Substitutions in a nanobody against a DUF5615 domain-containing protein

The target was a DUF5615 domain-containing protein from Cyanophyceae, and the sequence used may represent one domain of it. The site comprised a helical surface and its neighbouring loops.

Target sequence: MTDEISVRLRDARPDDKIHLLLWDLPDETEILRIVHYNNAHHVNYRKNLLQRIHPGKSFLTLHHNLDTELNAIKSMCCGVDKQIILLEGFDCLITYLQVTPGSRITLFWKQLEETRKLEKLLWILLPQQLEPKNWPAERIKRIPSG

Starting nanobody (VHH) sequence: QLQLQESGPGLVKPSETLSLTCTVSGGSIDNTLYIWGWIRQPPGKGLEWIGHIVVFLGAEYNPSLENRVTISVDTSKNQFSLKLSSVTAADTAVYYCARANVRNSPGGRFPPDYRGQGTLVTVSS

Predicted starting complex, target first:
């Protein structure tokens, strides 16, 4: 009954580019099961972002500092003993960029897709609704909505 | 069934702060596929967008109001709120809280898919 979420992340190639795990509304227990099954390093992007910004004005200009966010993602891959990283909470940034006038979300997605030479195999967890256009299908895995 | 219910004082004195709360039931406000916001309708006029919020990250406001408005979220109560400071008679309106799907909200658009019944707030001495 509970074996529907045995997703192998470790065999993904190319292993120096970003991969997307499309999965709607997993709870913490479900996420940790995938983390454990794959011996992954678990990262919460939302918590990292909120620790780096002050509420208010800094938050309202986040879309002007997207290269900072790209660098933050890259540095989350550094200094980690494990070979696989599962990054959750990224959807909050994507939602913000989608709704913010003047954001360059399409360029940001392209920069992420073109990112290479990551030190670890990086999987970004997203709800299926937030799937970017034109992301290579070979770098996507989908967990079906129940 | 998702429901949104406005609450707060119906009468506010000029120069004071209008404060409203929206209680969400039948769904969670920390679902990042949605944004949550406030609109109002002054008597005899059309709907005016006040602002909306991406939970955990922040809000966007109508530029005409941005110096006086704050939208905030209390996820533990499944509520979000509106504060509008320094009110005048021009702020008399029916206030609605609302939800919009992110897919339909590019570039600051706020097209609600659910809206509360609305609450009249009168600014008067």

All structures and effects on binding described here were computed, not measured. Residues were numbered sequentially along each chain, without an antibody numbering scheme.

In the starting model, CDR1 placed T32 against target D91 and T95, L33 against target P127, Q129 and L130, and I35 against target V99. In CDR2, V54, F56 and L57 covered a helical patch that included target L49, L50, C92 and Y96. CDR3 contacted target T95, Q98, V99 and Q129. Each round modified the working design, the highest-ranked sequence so far, and was compared with it.

Round 1 introduced L57M in CDR2, and predicted binding improved. Leucine had rested against target L49, C92 and Y96; methionine kept these contacts and also reached target L93. Its longer, flexible side chain probably fitted this hydrophobic patch more fully. L57M entered the working design.

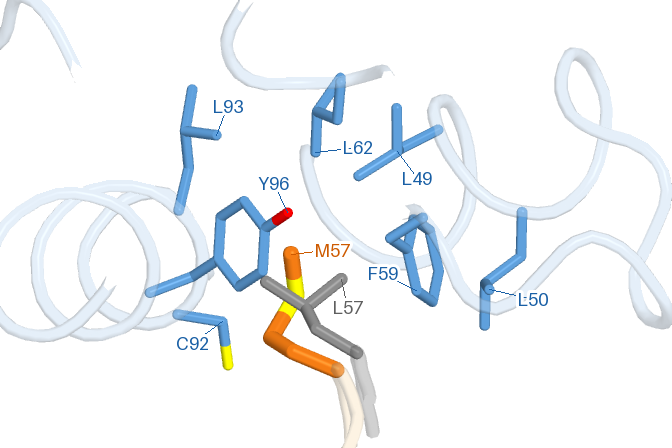
L57M is shown with the old side chain in gray, the new one in orange and target residues, including L49, C92, L93 and Y96, in blue. The close-ups each come from a single predicted structure, whose polar contacts are dashed; the text follows the consensus of the predictions, so the two can differ.

In round 2, G107V in CDR3 gave a far poorer predicted binder and was discarded. The glycine backbone had hydrogen-bonded to the backbone of target Q98. A β-branched residue may have distorted this part of the loop, but the variant could not be placed reliably, so the cause remained uncertain.

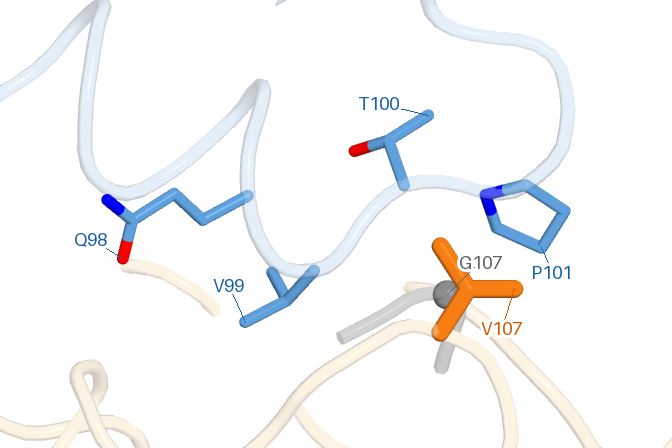
G107V is shown beside target Q98, V99, T100 and P101.

Round 3 tested P106Q in CDR3, which left predicted binding essentially unchanged. Both proline and glutamine only grazed target Q98, suggesting that this side chain contributed little to the interface. P106 was retained.

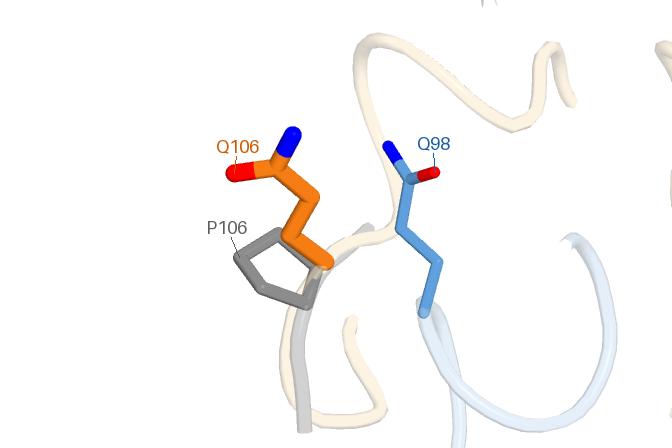
P106Q is shown beside target Q98.

With I35Y in CDR1, the round 4 variant ranked far lower. Isoleucine had lain against target V99, and the tyrosine variant had no dependable binding pose. The aromatic ring may have been too large for the available space. The working design kept I35.

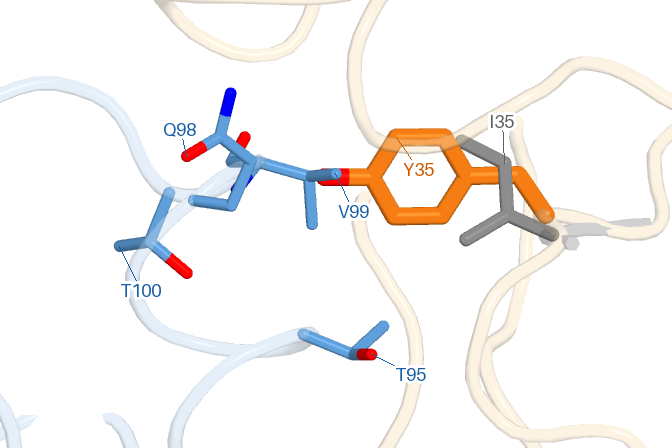
I35Y is overlaid on the earlier design's pose, near target T95, Q98, V99 and T100.

Round 5 combined F56E in CDR2 with V102N in CDR3, producing a large predicted loss. F56 had leaned on target R46, and V102 on target T95 and Q98. Although glutamate could in principle pair with arginine, no reliable complex emerged. Loss of nonpolar packing was a plausible cause, but it could not be assigned to either position. Neither substitution was kept.

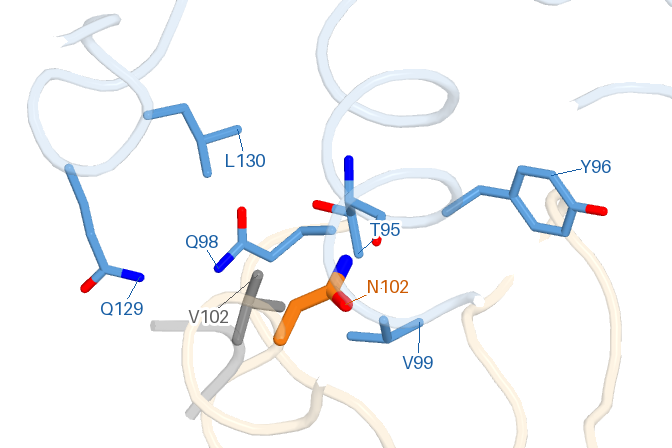
V102N is overlaid on the earlier design's pose, near target T95, Q98, V99 and Q129.

Round 6 paired T32F in CDR1 with R103K in CDR3, and predicted binding was stronger. Phenylalanine gave up threonine's hydrogen bond to target D91 but still packed against target D91 and C92, kept the backbone hydrogen bond to target T95, and reached target R46. Lysine lay against target Q129 as arginine had. The added aromatic surface may have helped, although the substitutions were not tested separately. Both were carried forward.

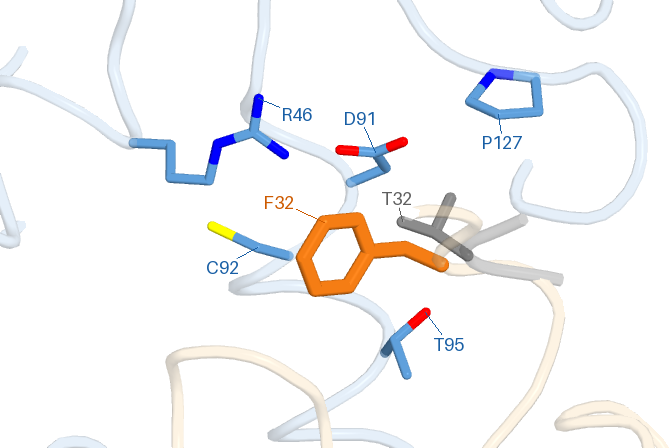
T32F is shown with target R46, D91, C92 and T95.

In round 7, F32S and the CDR2 substitution E60N together gave a predicted gain. Serine lost the contacts with target R46 and C92 but restored the hydrogen bond to target D91. E60 had made only marginal contact, whereas N60 packed against target T100 and P101 and hydrogen-bonded to target T100 and the backbone of target V99. Binder M57 also regained contact with target L93, which varied between models. Short polar side chains appeared to suit these partners, though the gain belonged to the pair. Both joined the working design.

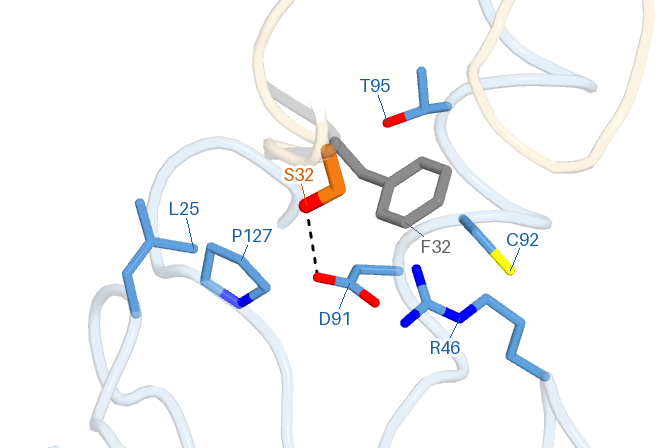
F32S is shown with target R46, D91, C92 and T95.

Round 8 applied the reversions M57L and N60E, which reduced predicted binding. Leucine touched target L62 in place of target L49 and L93, and glutamate lost asparagine's hydrogen bonds to the target loop. The result agreed with rounds 1 and 7, and M57 and N60 remained.

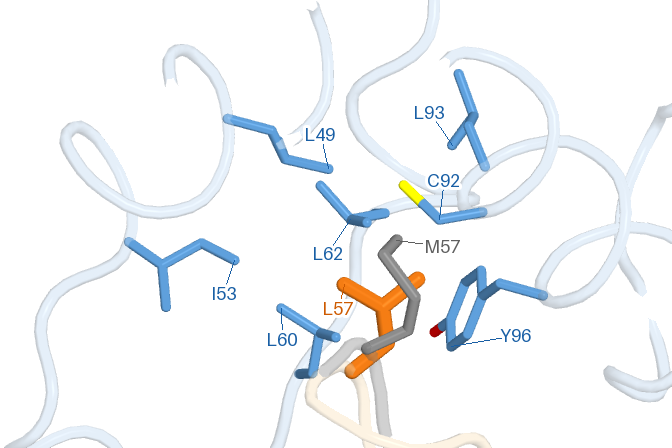
M57L is shown with target L49, L62, C92, L93 and Y96.

Round 9 introduced G58Y in CDR2 and G108A in CDR3; the variant ranked far lower and was dropped. G58 had scarcely met the target, while tyrosine lay against target F59, L60 and Y96 and hydrogen-bonded to target T100. However, binder N60 lost its hold on target T100, and binder M57 no longer reached target L93. A108 preserved glycine's backbone hydrogen bond with target V99. The tyrosine may have displaced more useful contacts than it supplied, although a cost from alanine could not be excluded.

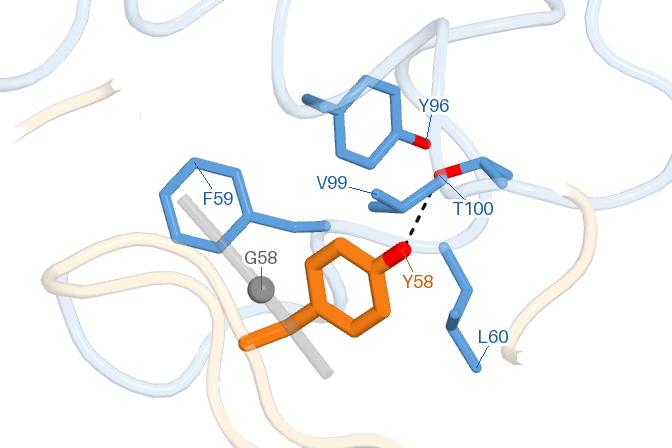
G58Y is shown with target F59, L60, Y96 and T100.

After V102T in round 10, predicted binding was about the same. Threonine, similar in shape to valine, still packed against target T95 and V99. It hydrogen-bonded to target Q129 and, through its backbone, to target Q98, while binder N60 lost its bond to the backbone of target V99. These changes may have offset one another. V102 stayed in the working design.

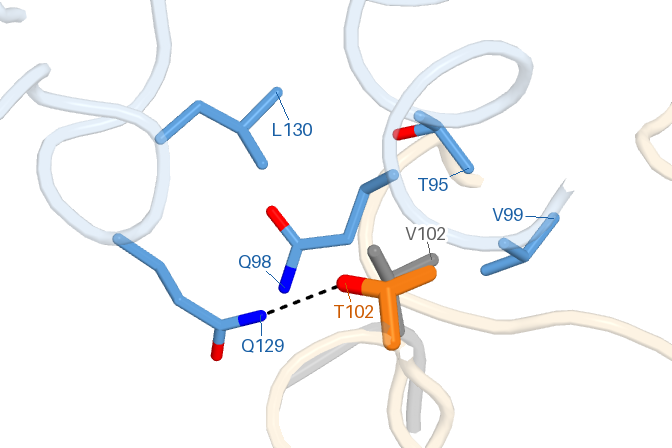
V102T is shown with target T95, Q98, V99 and Q129.

Round 11 tested N60Y, and predicted binding was weaker. Tyrosine maintained packing and hydrogen bonding with target T100 but lost target P101 and the backbone of target V99. Binder V54 also separated from target Y96, and binder M57 from target L93, suggesting that the larger ring disturbed the seating of CDR2. N60 was retained.

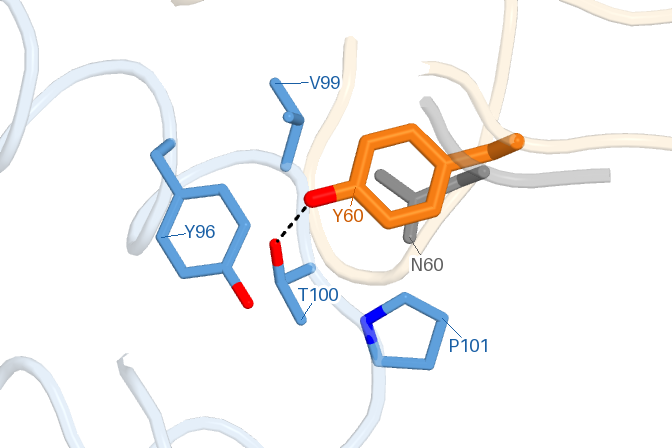
N60Y is shown with target Y96, V99, T100 and P101.

In round 12, D30S in CDR1 together with G58S yielded a poorer predicted binder. D30 had formed a salt bridge with target R46, whereas S30 made no consistent contact. S58 gained packing against target F59, but binder F56 lost target L50 and binder N60 lost target T100. Either the missing charge pair or the altered CDR2 contacts could have been responsible, and both substitutions were set aside.

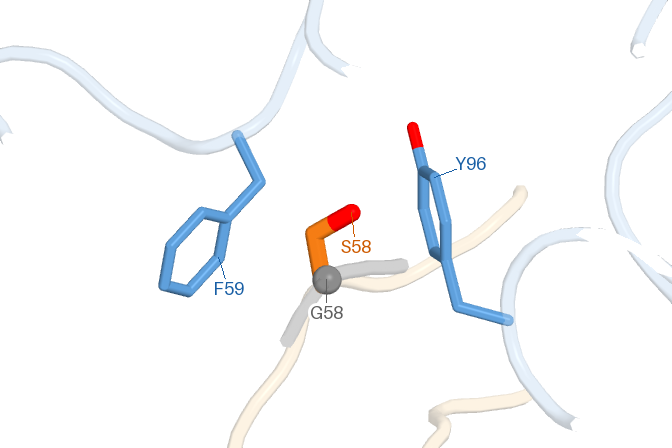
G58S is shown beside target F59 and Y96.

Round 13 combined G58K with P106V and ranked lower, so neither was adopted. Lysine extended across target F59, L60 and Y96, but binder V54 lost target Y96 and binder N60 again lost target T100. V106, like proline, only brushed target Q98, making position 58 the likelier cause. Every variant that replaced G58 had broken the contact between binder N60 and target T100, although each also carried another substitution.

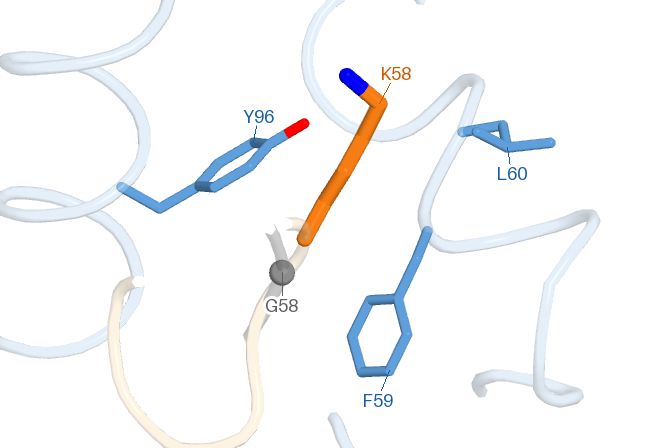
G58K is shown with target F59, L60 and Y96.

Round 14 introduced G107K, and predicted binding improved. In place of glycine's backbone bond with target Q98, lysine packed along target T100, P101 and S103 and hydrogen-bonded to both the side chain and backbone of that serine. These contacts apparently outweighed the loss of the bonds from binder N60 and G108 to the backbone of target V99. Unlike the valine of round 2, lysine offered a long, unbranched chain with a polar tip, which probably suited this target loop. G107K was carried forward.

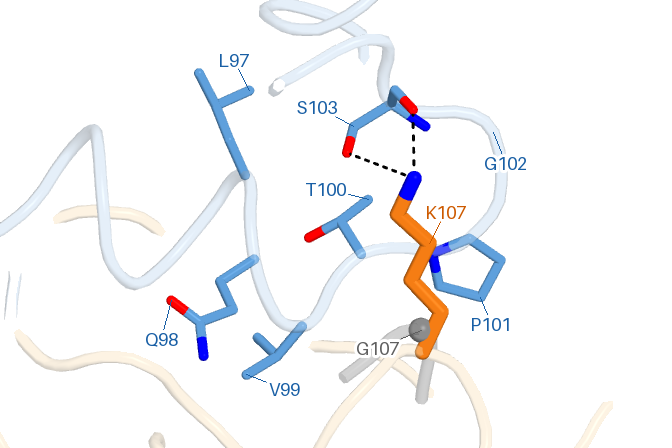
G107K is shown with target Q98, T100, P101 and S103.

In round 15, the CDR2 substitutions V54Y and N60W greatly reduced predicted binding. Y54 added target C92 to valine's contacts with target T95 and Y96. W60 lay against target Y96, V99 and T100 but lacked asparagine's hydrogen bond. Binder H52 lost target V99, binder M57 exchanged target L93 for target F59, and CDR3 contacts also shifted. The bulky rings may have crowded the interface, though their individual effects were unresolved. Neither was kept.

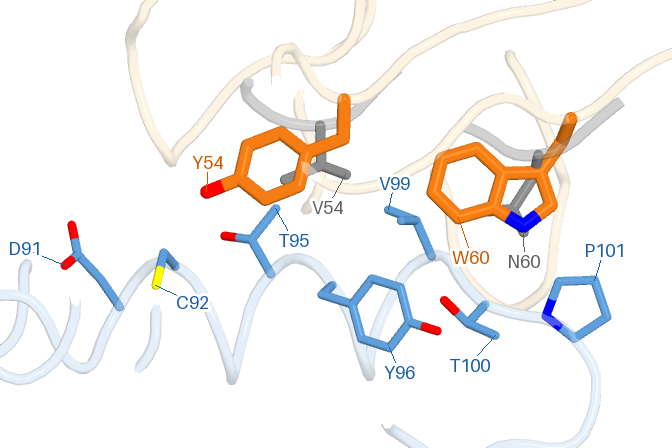
V54Y and N60W are shown with target C92, T95, Y96, V99 and T100.

The best design overall was the working design from round 14, which differed from the start by T32S, L57M, E60N, R103K and G107K. It ranked far higher than the starting nanobody, and its interface was predicted with confidence.

Final sequence: QLQLQESGPGLVKPSETLSLTCTVSGGSIDNSLYIWGWIRQPPGKGLEWIGHIVVFMGANYNPSLENRVTISVDTSKNQFSLKLSSVTAADTAVYYCARANVKNSPKGRFPPDYRGQGTLVTVSS

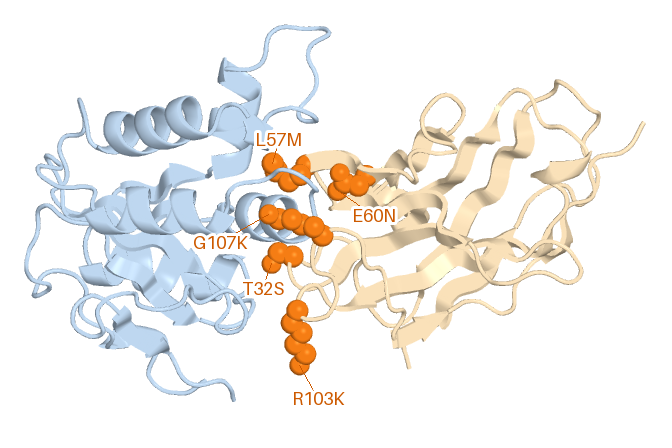
The final complex is shown with the target in pale blue, the binder in pale orange and the side chains that differ from the start as orange spheres.

Overall, the predictions favored a closely fitted hydrophobic centre, with binder V54, F56 and a flexible M57 on the target helices, I35 and H52 against target V99, and L33 against target P127, Q129 and L130. Valine and threonine served about equally at binder position 102. Around this centre they favored polar groups matched to nearby partners: an acidic D30 for target R46, a small hydroxyl at position 32 for target D91, a compact amide at 60 for target T100, and a long lysine at 107 for target S103. Binder N101 and K103 met target Q129. Support at binder positions 30, 32, 54, 56, 58 and 103 came only from paired substitutions, and L33, H52 and N101 were never varied.

On the binder, the predictions disfavored tyrosine at 35 or 60, valine at 107, large aromatics at 54 and 60 together, and the polar pair F56E and V102N. They also favored leaving glycine at 58, where added target contacts repeatedly came at the expense of those CDR2 already made.